Mutating a nanobody against a Kingella S24 family peptidase

The target is an S24 family peptidase from Kingella: MDIDDFVFIPYYNVSLSAGYGSWVDNEHPTHALAFRLDWLQMFVSSQIEHLSVVKVSGDSMTGVLENNDTILVDHTQTEPRDSIYAIRLGNDVFVKRIQRLTNTRLQIISANTNYPPFEIDLNSTDTDFTVIGKVVWLGRLL

The starting nanobody, numbered sequentially rather than by an antibody scheme, is: QVQLQESGGGLVQAGGSLRLSCAASGSDLPFISMGWYRQAPGKQREFVAISTSGRNRYAGSVKGRFTISRDNAKNTVYLQMNSLEPEDTAVYYCNVILKFDEYWGQGTQVTVSA

Folding the sequences together gives this model.
């Protein structure tokens, strides 16, 4: 097995409380996960350059995603459907389940029932909401 | 790294129009979103408009008057501002998202005189 059969997907440093962005580059991955290229393309995504490895932070998805779980996010899948997504609300990034209620109304759902669901109306003018990508893989240390 | 160049700001009389542009460079990959925020003196930066995945969304105060558009081939987002009011006076900032990274422009001043 040759190391050239693998692709390395870097960890992105995502801070849910610090938000994103600056006028300067402030994100440098410190390590990566290696996946077999053919496996990743067959089962996860043919567009591997659009994948990110991210660590789950917080407890809002407890029961489905645990704090410190590792996930792959596919940034080509940003149209909200019935699945789990990384999303941005204002300055914060979250991982939530989205249920599509209508073409323009979404229910945003936490697996932890201590966090009540809420709706996003895509026609609404009040919400700074962006789908960052779809969660497509989970790795968990036990 | 990602660099943003805003242009198109200026002084205009109430009822007038301006078109802002923001060209993004430094990425071979398409941006998830490109959008506009604004900040008036002494106020918090507020959302104006955003373009994602073929959807455009607007703040209530600008809906119907402003139109966002983007040219993915040029990595450029535009804001057409019509029926400008003095309350639209602010520094307008371009915002783009690439994967989990958020980038902001330097801002362009828009001043709407009565």
């Amino acid at each position: 097995m040759d190391i050239d059969d693998f692709v390395f997907i870097p960890y992105y440093n995502v801070s849910l409380s610090a938000g994103y962005g600056s006028w300067v580059d402030n994100e440098h991955p410190t390590h990566a996960l290696a996946f077999r290229l053919d496996w990743l393309q067959m089962f996860v995504s043919s567009q591997i350059e659009h994948l990110s490895v991210v660590k789950v932070s917080g407890d809002s998805m407890t029961g489905v995603l645990e704090n410190n779980d590792t996930i792959l996010v596919d940034h080509t899948q940003t149209e909200p459907r019935d699945s789990i997504y990384a999303i941005r609300l204002g300055n914060d990034v979250f991982v939530k389940r989205i249920q599509r209620l209508t073409n323009t109304r979404l229910q945003i759902i936490s697996a932890n029932t201590n966090y009540p669901p809420f709706e996003i109306d895509l026609n609404s003018t009040d919400t700074d909401f962006t789908v960052i990508g779809k969660v497509v893989w989970l790795g968990r240390l036990l | 790294q990602v660099q943003l160049q805003e242009s198109g700001g200026g002084l205009v009389q109430a009822g007038g129009s301006l078109r802002l542009s923001c060209a993004a460079s430094g990425s071979d990959l398409p941006f998830i979103s490109m959008g506009w925020y604004r900040q008036a003196p002494g106020k918090q930066r507020e959302f104006v408009a955003i373009s994602t995945s073929g959807r455009n969304r607007y703040a209530g105060s600008v809906k119907g008057r402003f139109t966002i558009s983007r040219d993915n081939a040029k990595n450029t987002v535009y804001l057409q501002m019509n029926s400008l009011e003095p309350e639209d006076t602010a520094v307008y900032y371009c915002n783009v998202i690439l994967k989990f990274d958020e980038y902001w422009g330097q801002g362009t001043q828009v001043t709407v005189s009565a």

All structures and outcomes here are computed predictions, not laboratory measurements.

What does P30→Y/I32→G do to the starting design? Both residues sit in the binder's CDR1 loop, where P30 rests on target H50 and I32 on target H75 and I132. Predicted binding is much weaker, and the variant has no reliable placement on the target. Glycine may leave a hydrophobic gap, or tyrosine may disturb a loop shaped by proline, but this step cannot separate the two.

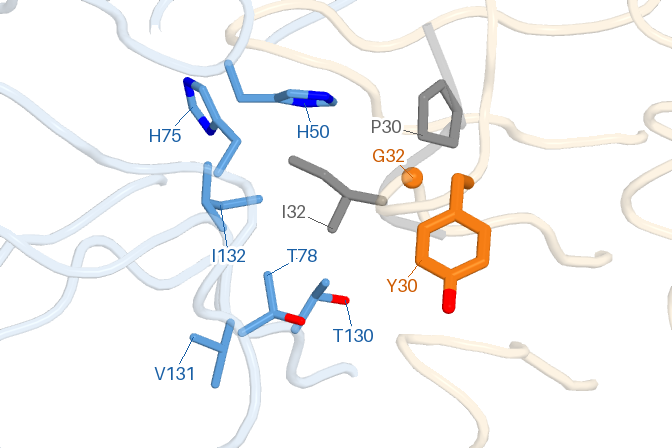
P30→Y/I32→G is laid onto the earlier design's pose near target H50, H75 and I132, with old side chains gray, new ones orange and target residues blue. Only one of the repeated predictions is pictured each time, with dashes for its possible hydrogen bonds; the text goes by what most predictions agree on, which may be fewer bonds.

How does R57→K fare in CDR2, where the arginine hydrogen-bonds to the backbone of target T127 and F129? Predicted affinity is about level, so the starting design stays. Lysine bonds to the backbone of target L122 instead, while binder Y37 loses its bond to target D128. Backbone partners may be fairly interchangeable for a long, flexible side chain here.

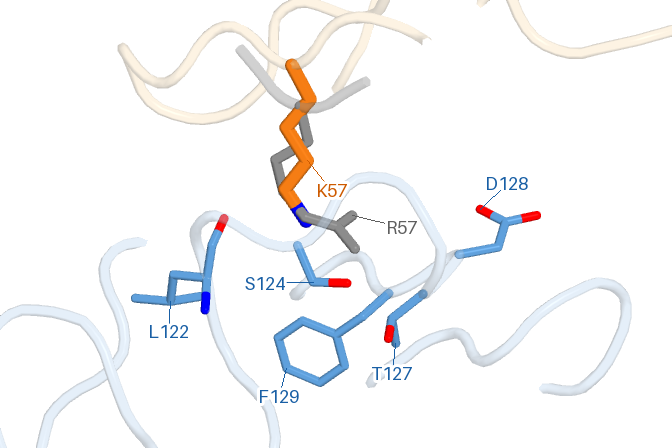
R57→K is shown with target L122, T127 and F129.

What about K99→Y/Y103→H in CDR3? Binder K99 lies against target Y12, H50 and H75 and hydrogen-bonds to the E49 backbone, whereas binder Y103 has no consistent partner. Predicted affinity falls sharply, leaving no dependable model of the complex. The lysine is the likelier loss, since a rigid ring would struggle to copy its flexible reach, though both mutations could contribute.

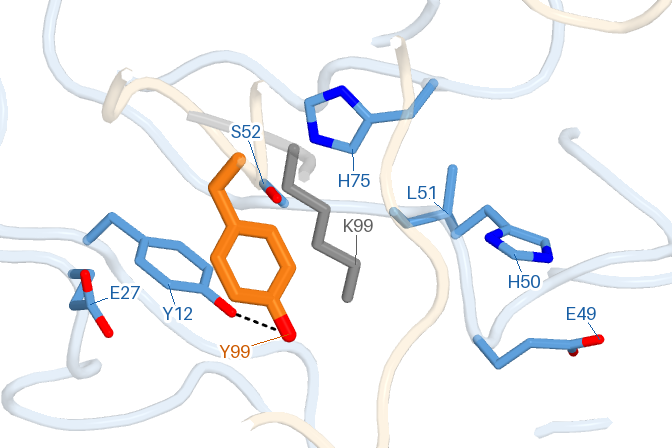
K99→Y is shown among target Y12, E49, H50 and H75.

What follows from L29→P/K99→G, which replaces that same lysine along with a CDR1 leucine touching target E49 and H50? The predicted effect is strongly negative, and the binder's position becomes uncertain. Glycine removes the whole lysine side chain and proline restricts the backbone, so either could unsettle the loops that meet at target H50.

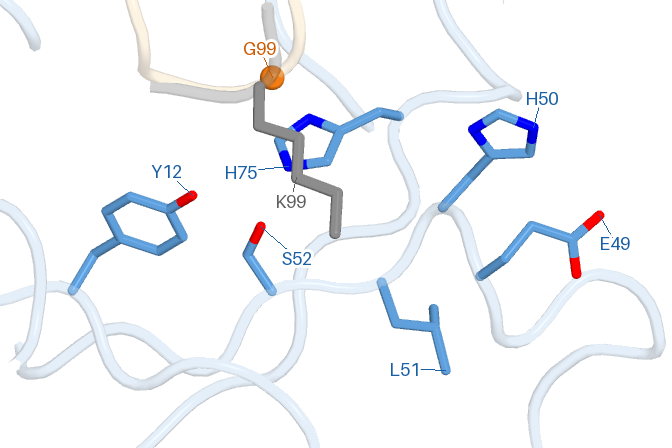
K99→G, from L29→P/K99→G, appears beside target Y12, H50 and H75.

And L29→F/K99→G, which puts an aromatic ring in place of the leucine by target E49 and H50? Predicted binding is far weaker than for the starting design, again without a trustworthy pose. Two quite different residues at position 29 give the same result, which casts suspicion on the shared K99→G without isolating it.

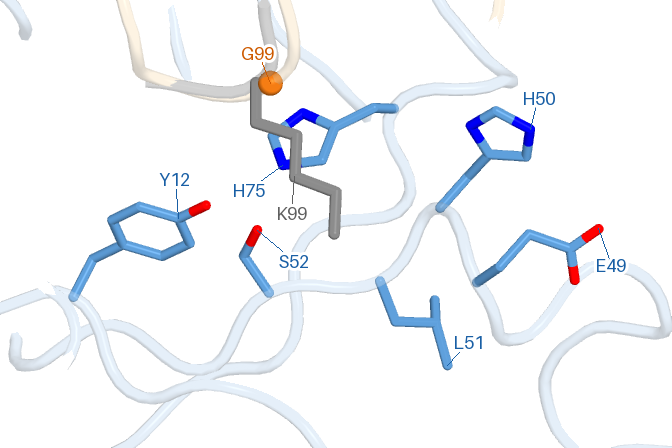
K99→G, from L29→F/K99→G, appears with target E49, H50 and L51.

What happens with P30→I alone, at the proline that rests on target H50? Predicted affinity falls, and the starting design remains the best design so far. No firm placement emerges to reveal new contacts. Isoleucine is also nonpolar, so proline's contribution may lie in the shape it imposes on CDR1.

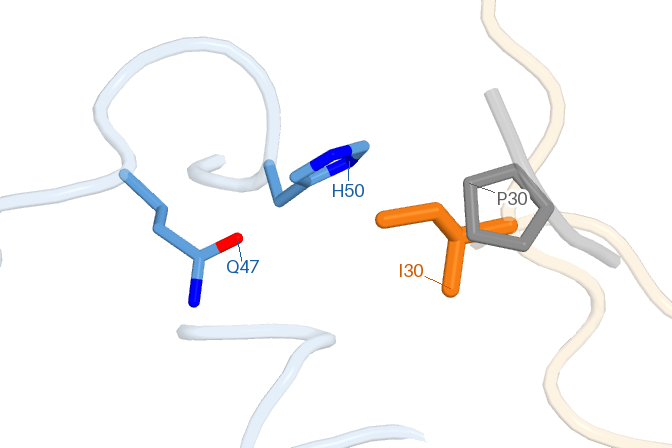
P30→I is shown near target Q47 and H50.

What comes of removing two charges with R55→S/D101→L? In CDR2, R55 forms a salt bridge with target E79, touches L122 and bonds to the N103 backbone, but also sits near the target's positive R100. In CDR3, D101 lies close to the target's similarly negative E27. Predicted binding is much stronger, and both mutations are carried forward.

Binder S55 makes no lasting contact, while L101 settles against target Y12 and V24. Binder Y37 and N95 gain hydrogen bonds to target R88, and binder F47 meets target D128, although binder S53 loses its bond to target T78. Relieving two charge repulsions while adding hydrophobic packing is a plausible explanation, with each mutation's share unknown.

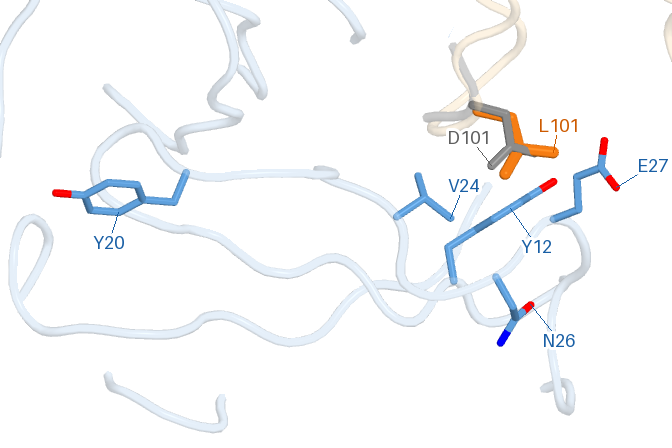
D101→L is shown with target Y12, V24 and E27.

How does this new design respond to L29→P, at the leucine now touching target E49? The predicted effect is negative. Proline finds no regular partner, and binder K99 loses its packing against target H50 and its bond to the L51 backbone. Leucine may therefore help seat the lysine as well as supply a contact of its own.

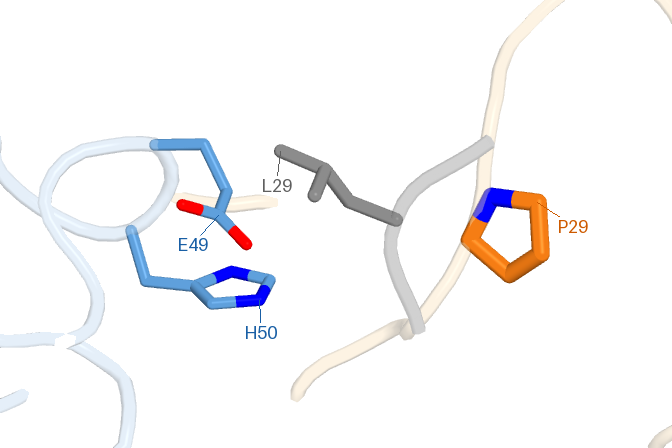
L29→P is shown beside target E49 and H50.

What does L29→R/E102→I bring? Besides the leucine by target E49, it replaces a CDR3 glutamate that forms a salt bridge with target R88 and both touches and hydrogen-bonds to W23. Predicted binding is weaker. Binder R29 has no stable contact, I102 keeps only the packing against target W23, and binder P30 leaves target H50. The cost could come from either loop.

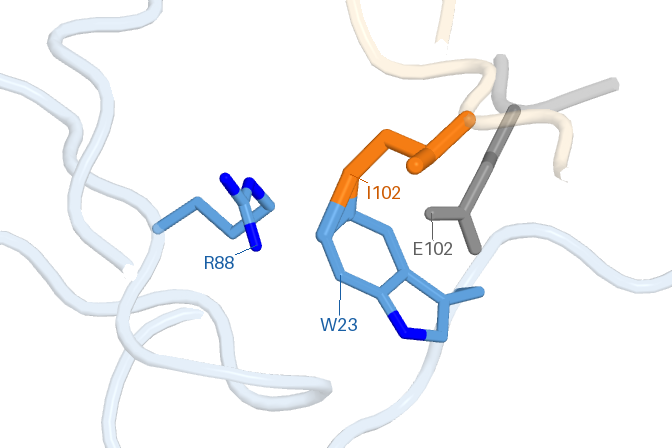
E102→I is shown with target W23 and R88.

What if R57→S shortens the CDR2 arginine that leans on target L122 and bonds to the T127 and F129 backbone? Predicted affinity rises, making this the best design so far. Serine keeps the bond to target T127, binder Y58 gains a backbone-to-backbone hydrogen bond with target D126, and binder K63 meets target T125. In this setting, a small polar residue may let the two backbones fit together more closely.

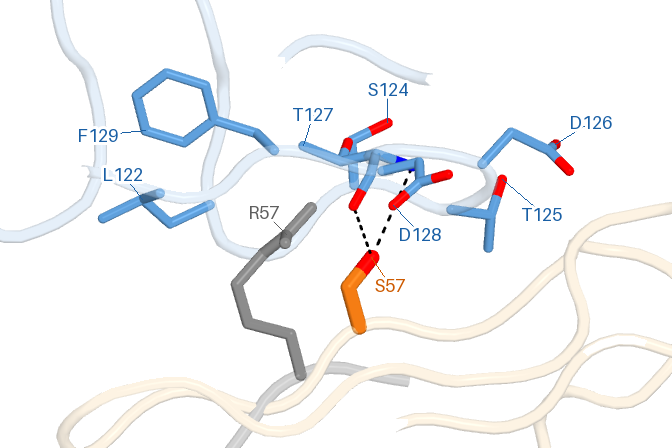
R57→S is shown alongside target L122, D126, T127 and F129.

Where does P30→S/E102→D lead, given that the proline touches target H50 and the glutamate engages target W23 and R88? It leads to a large fall in predicted affinity. Aspartate retains the salt bridge but not the W23 contact, and serine only grazes H50. The binder shifts, bringing its F31 onto target H50 and T76 and pulling its I32 off target H75 and I132. A loosened CDR1 would fit the earlier proline replacements, although the shorter acid might also tug the binder out of place.

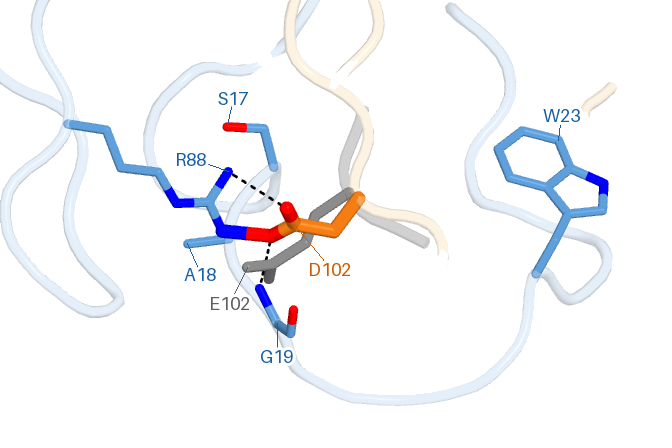
E102→D is shown near target G19, W23 and R88.

What is the effect of G54→E, at a CDR2 glycine with no regular target contact? Predicted binding is weaker, and the mutation is set aside. Glutamate lies against target T78, E79 and P80, placing its negative charge near that of E79. The recently gained contacts of binder Y58 and K63 disappear, as does the bond from S57 to target T127. Repulsion with no compensating salt bridge may outweigh the added packing.

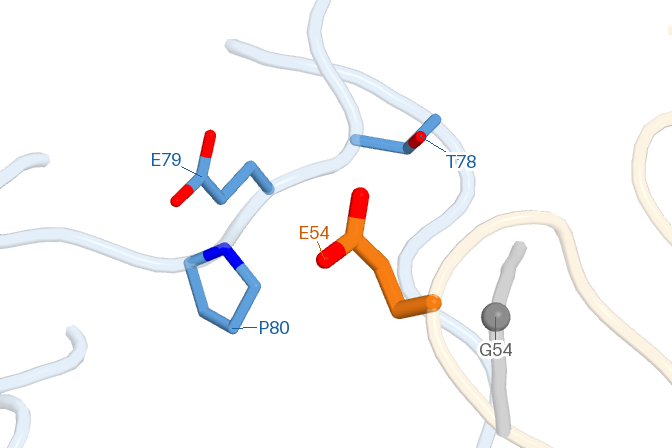
G54→E is shown with target T78, E79 and P80.

How does the same mutation fare within G54→E/I97→L/E102→S? In CDR3, both I97 and E102 contact target W23 and R88, the glutamate supplying the salt bridge. The predicted effect is positive, and all three mutations join the best design so far.

Binder E54 still touches target E79 and P80, with the like charges close, but now forms a salt bridge with target R100. Binder L97 only brushes target R88, T130 and I132, binder S102 has no steady partner, and S57 adds a bond to the target's S124 backbone. The CDR3 changes may allow a fit in which E54 reaches its positive partner. No single mutation can take the credit, but the salt bridge from position 102 appears dispensable in this combination.

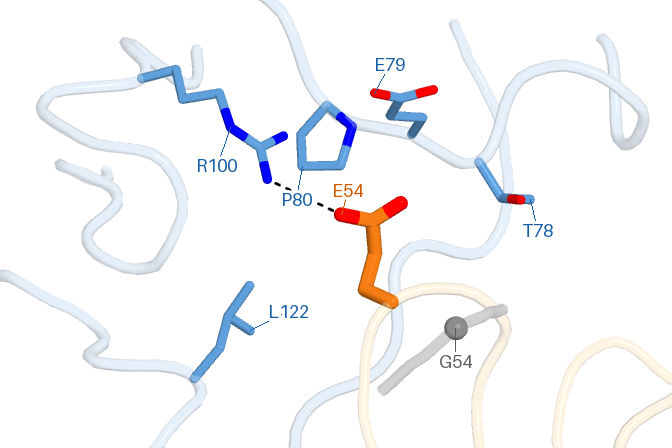
G54→E is shown among target E79, P80, R100 and L122.

What happens when S57→R restores the arginine, replacing a serine bonded to the backbone of target S124 and T127? Predicted affinity hardly moves, so serine stays. Arginine lies against target L122 and T127 and bonds to the T127 and F129 backbone, while binder E54 and S55 also pick up contacts with target L122. Serine's earlier advantage seems to depend on the surrounding sequence.

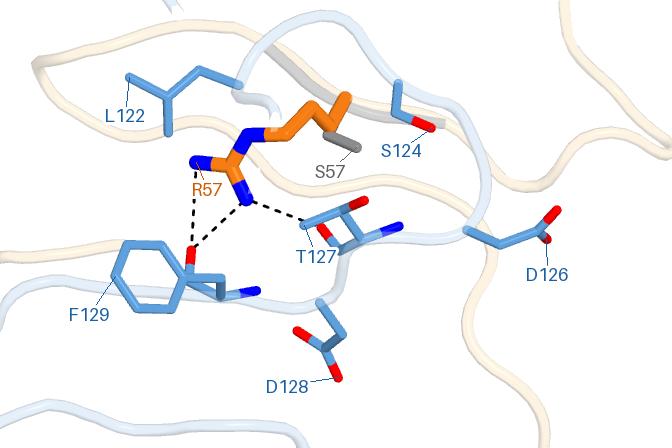
S57→R is shown with target L122, S124, T127 and F129.

What does Y58→E do at a CDR2 position whose backbone hydrogen-bonds to that of target D126? Predicted binding is essentially unchanged, and tyrosine is retained. The backbone bond survives, though binder K63 loses one to target N123. The tolerance probably reflects a contact that needs no particular side chain.

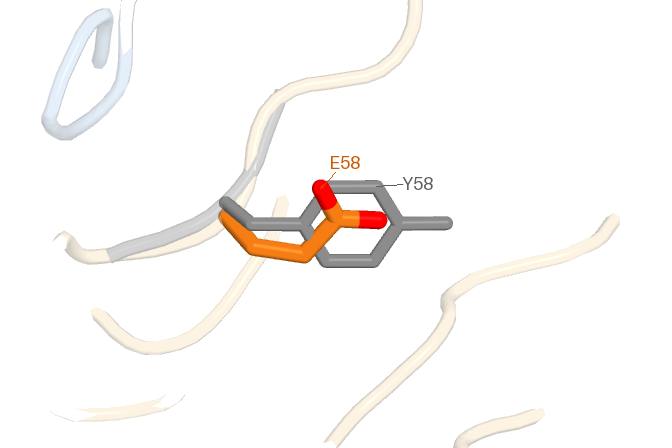
Y58→E is shown with no target residue close enough to draw.

What about K99→V by itself? The lysine currently lies against target Y12, H50 and H75 and bonds to the E49 and L51 backbone. Predicted affinity drops steeply, and the complex cannot be modelled with confidence. This step isolates position 99, suggesting that short, branched valine cannot replace a long hydrocarbon stem tipped with a hydrogen-bond donor.

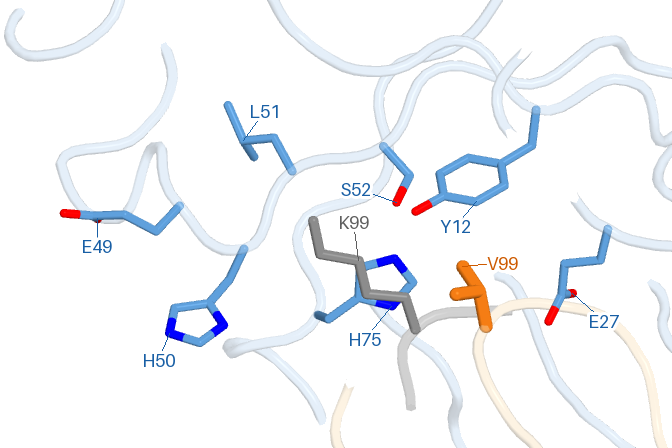
K99→V is shown among target Y12, E49, H50, L51 and H75.

How does I50→M/Y103→E turn out? Binder I50 in CDR2 only skims target R88, T127, D128 and T130, and binder Y103 lightly touches target H28. The predicted effect is negative. Methionine brushes target D128 and T130, while the new glutamate has no consistent contact. Binder E54 loses its salt bridge to target R100, and binder F47 and T52 lose packing against target D126 and T130, respectively. These indirect losses may outweigh gains elsewhere, but neither mutation can be singled out.

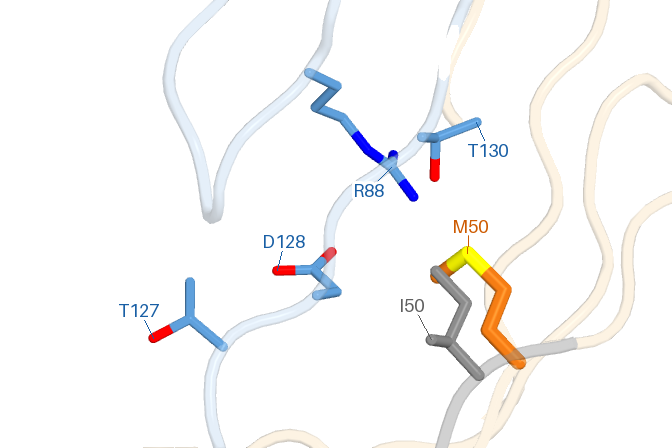
I50→M is shown near target R88, T127, D128 and T130.

What does I32→L change, where the CDR1 isoleucine sits against target H75 and I132? Predicted binding stays about the same, and isoleucine is kept. Leucine holds on to I132 alone, while binder L97 gains contact with target T130 and binder L101 with target N26. A similarly sized hydrophobic side chain seems to serve about equally well.

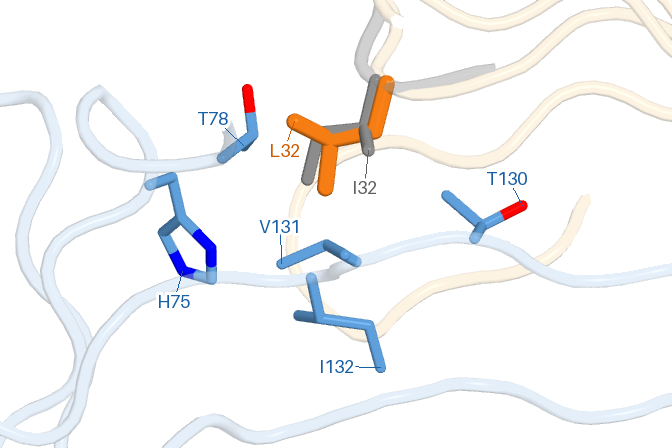
I32→L is shown with target H75, T130 and I132.

The best design overall carries G54→E/R55→S/R57→S/I97→L/D101→L/E102→S, with a confidently modelled interface and much stronger predicted binding than the start. Its sequence is: QVQLQESGGGLVQAGGSLRLSCAASGSDLPFISMGWYRQAPGKQREFVAISTSESNSYAGSVKGRFTISRDNAKNTVYLQMNSLEPEDTAVYYCNVLLKFLSYWGQGTQVTVSA

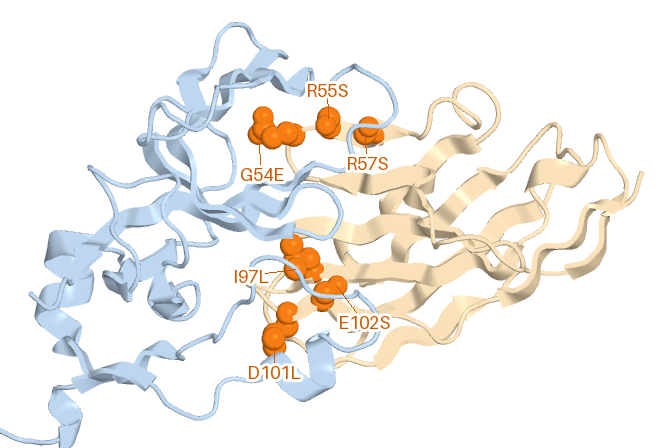
The whole final complex is shown with the target pale blue, the binder pale orange and the side chains that differ from the start as orange spheres.

For this target, the predictions favor a CDR3 built around K99, F100 and L101. Lysine supplies both packing and hydrogen bonds to the target backbone, and every variant lacking it has far weaker predicted binding. F100, never mutated here, occupies a largely hydrophobic patch that includes target Y12, V14, V54, V73, V93 and I132. At binder position 101, a nonpolar residue against target Y12 appears preferable to an acid near E27. In CDR1, the predictions favor keeping L29 and P30 by target E49 and H50, with isoleucine or leucine at position 32.

In CDR2 and the nearby framework, they favor hydrogen bonds and packing along the target loop from N123 to D128, with serine or arginine at binder position 57 and some freedom at 58. Serine at 55 is favored together with L101, and glutamate at 54 together with L97 and S102, where it reaches target R100. They argue against replacing binder K99 or P30, putting proline at 29, or placing a charge beside a like charge on the target with nothing to offset it.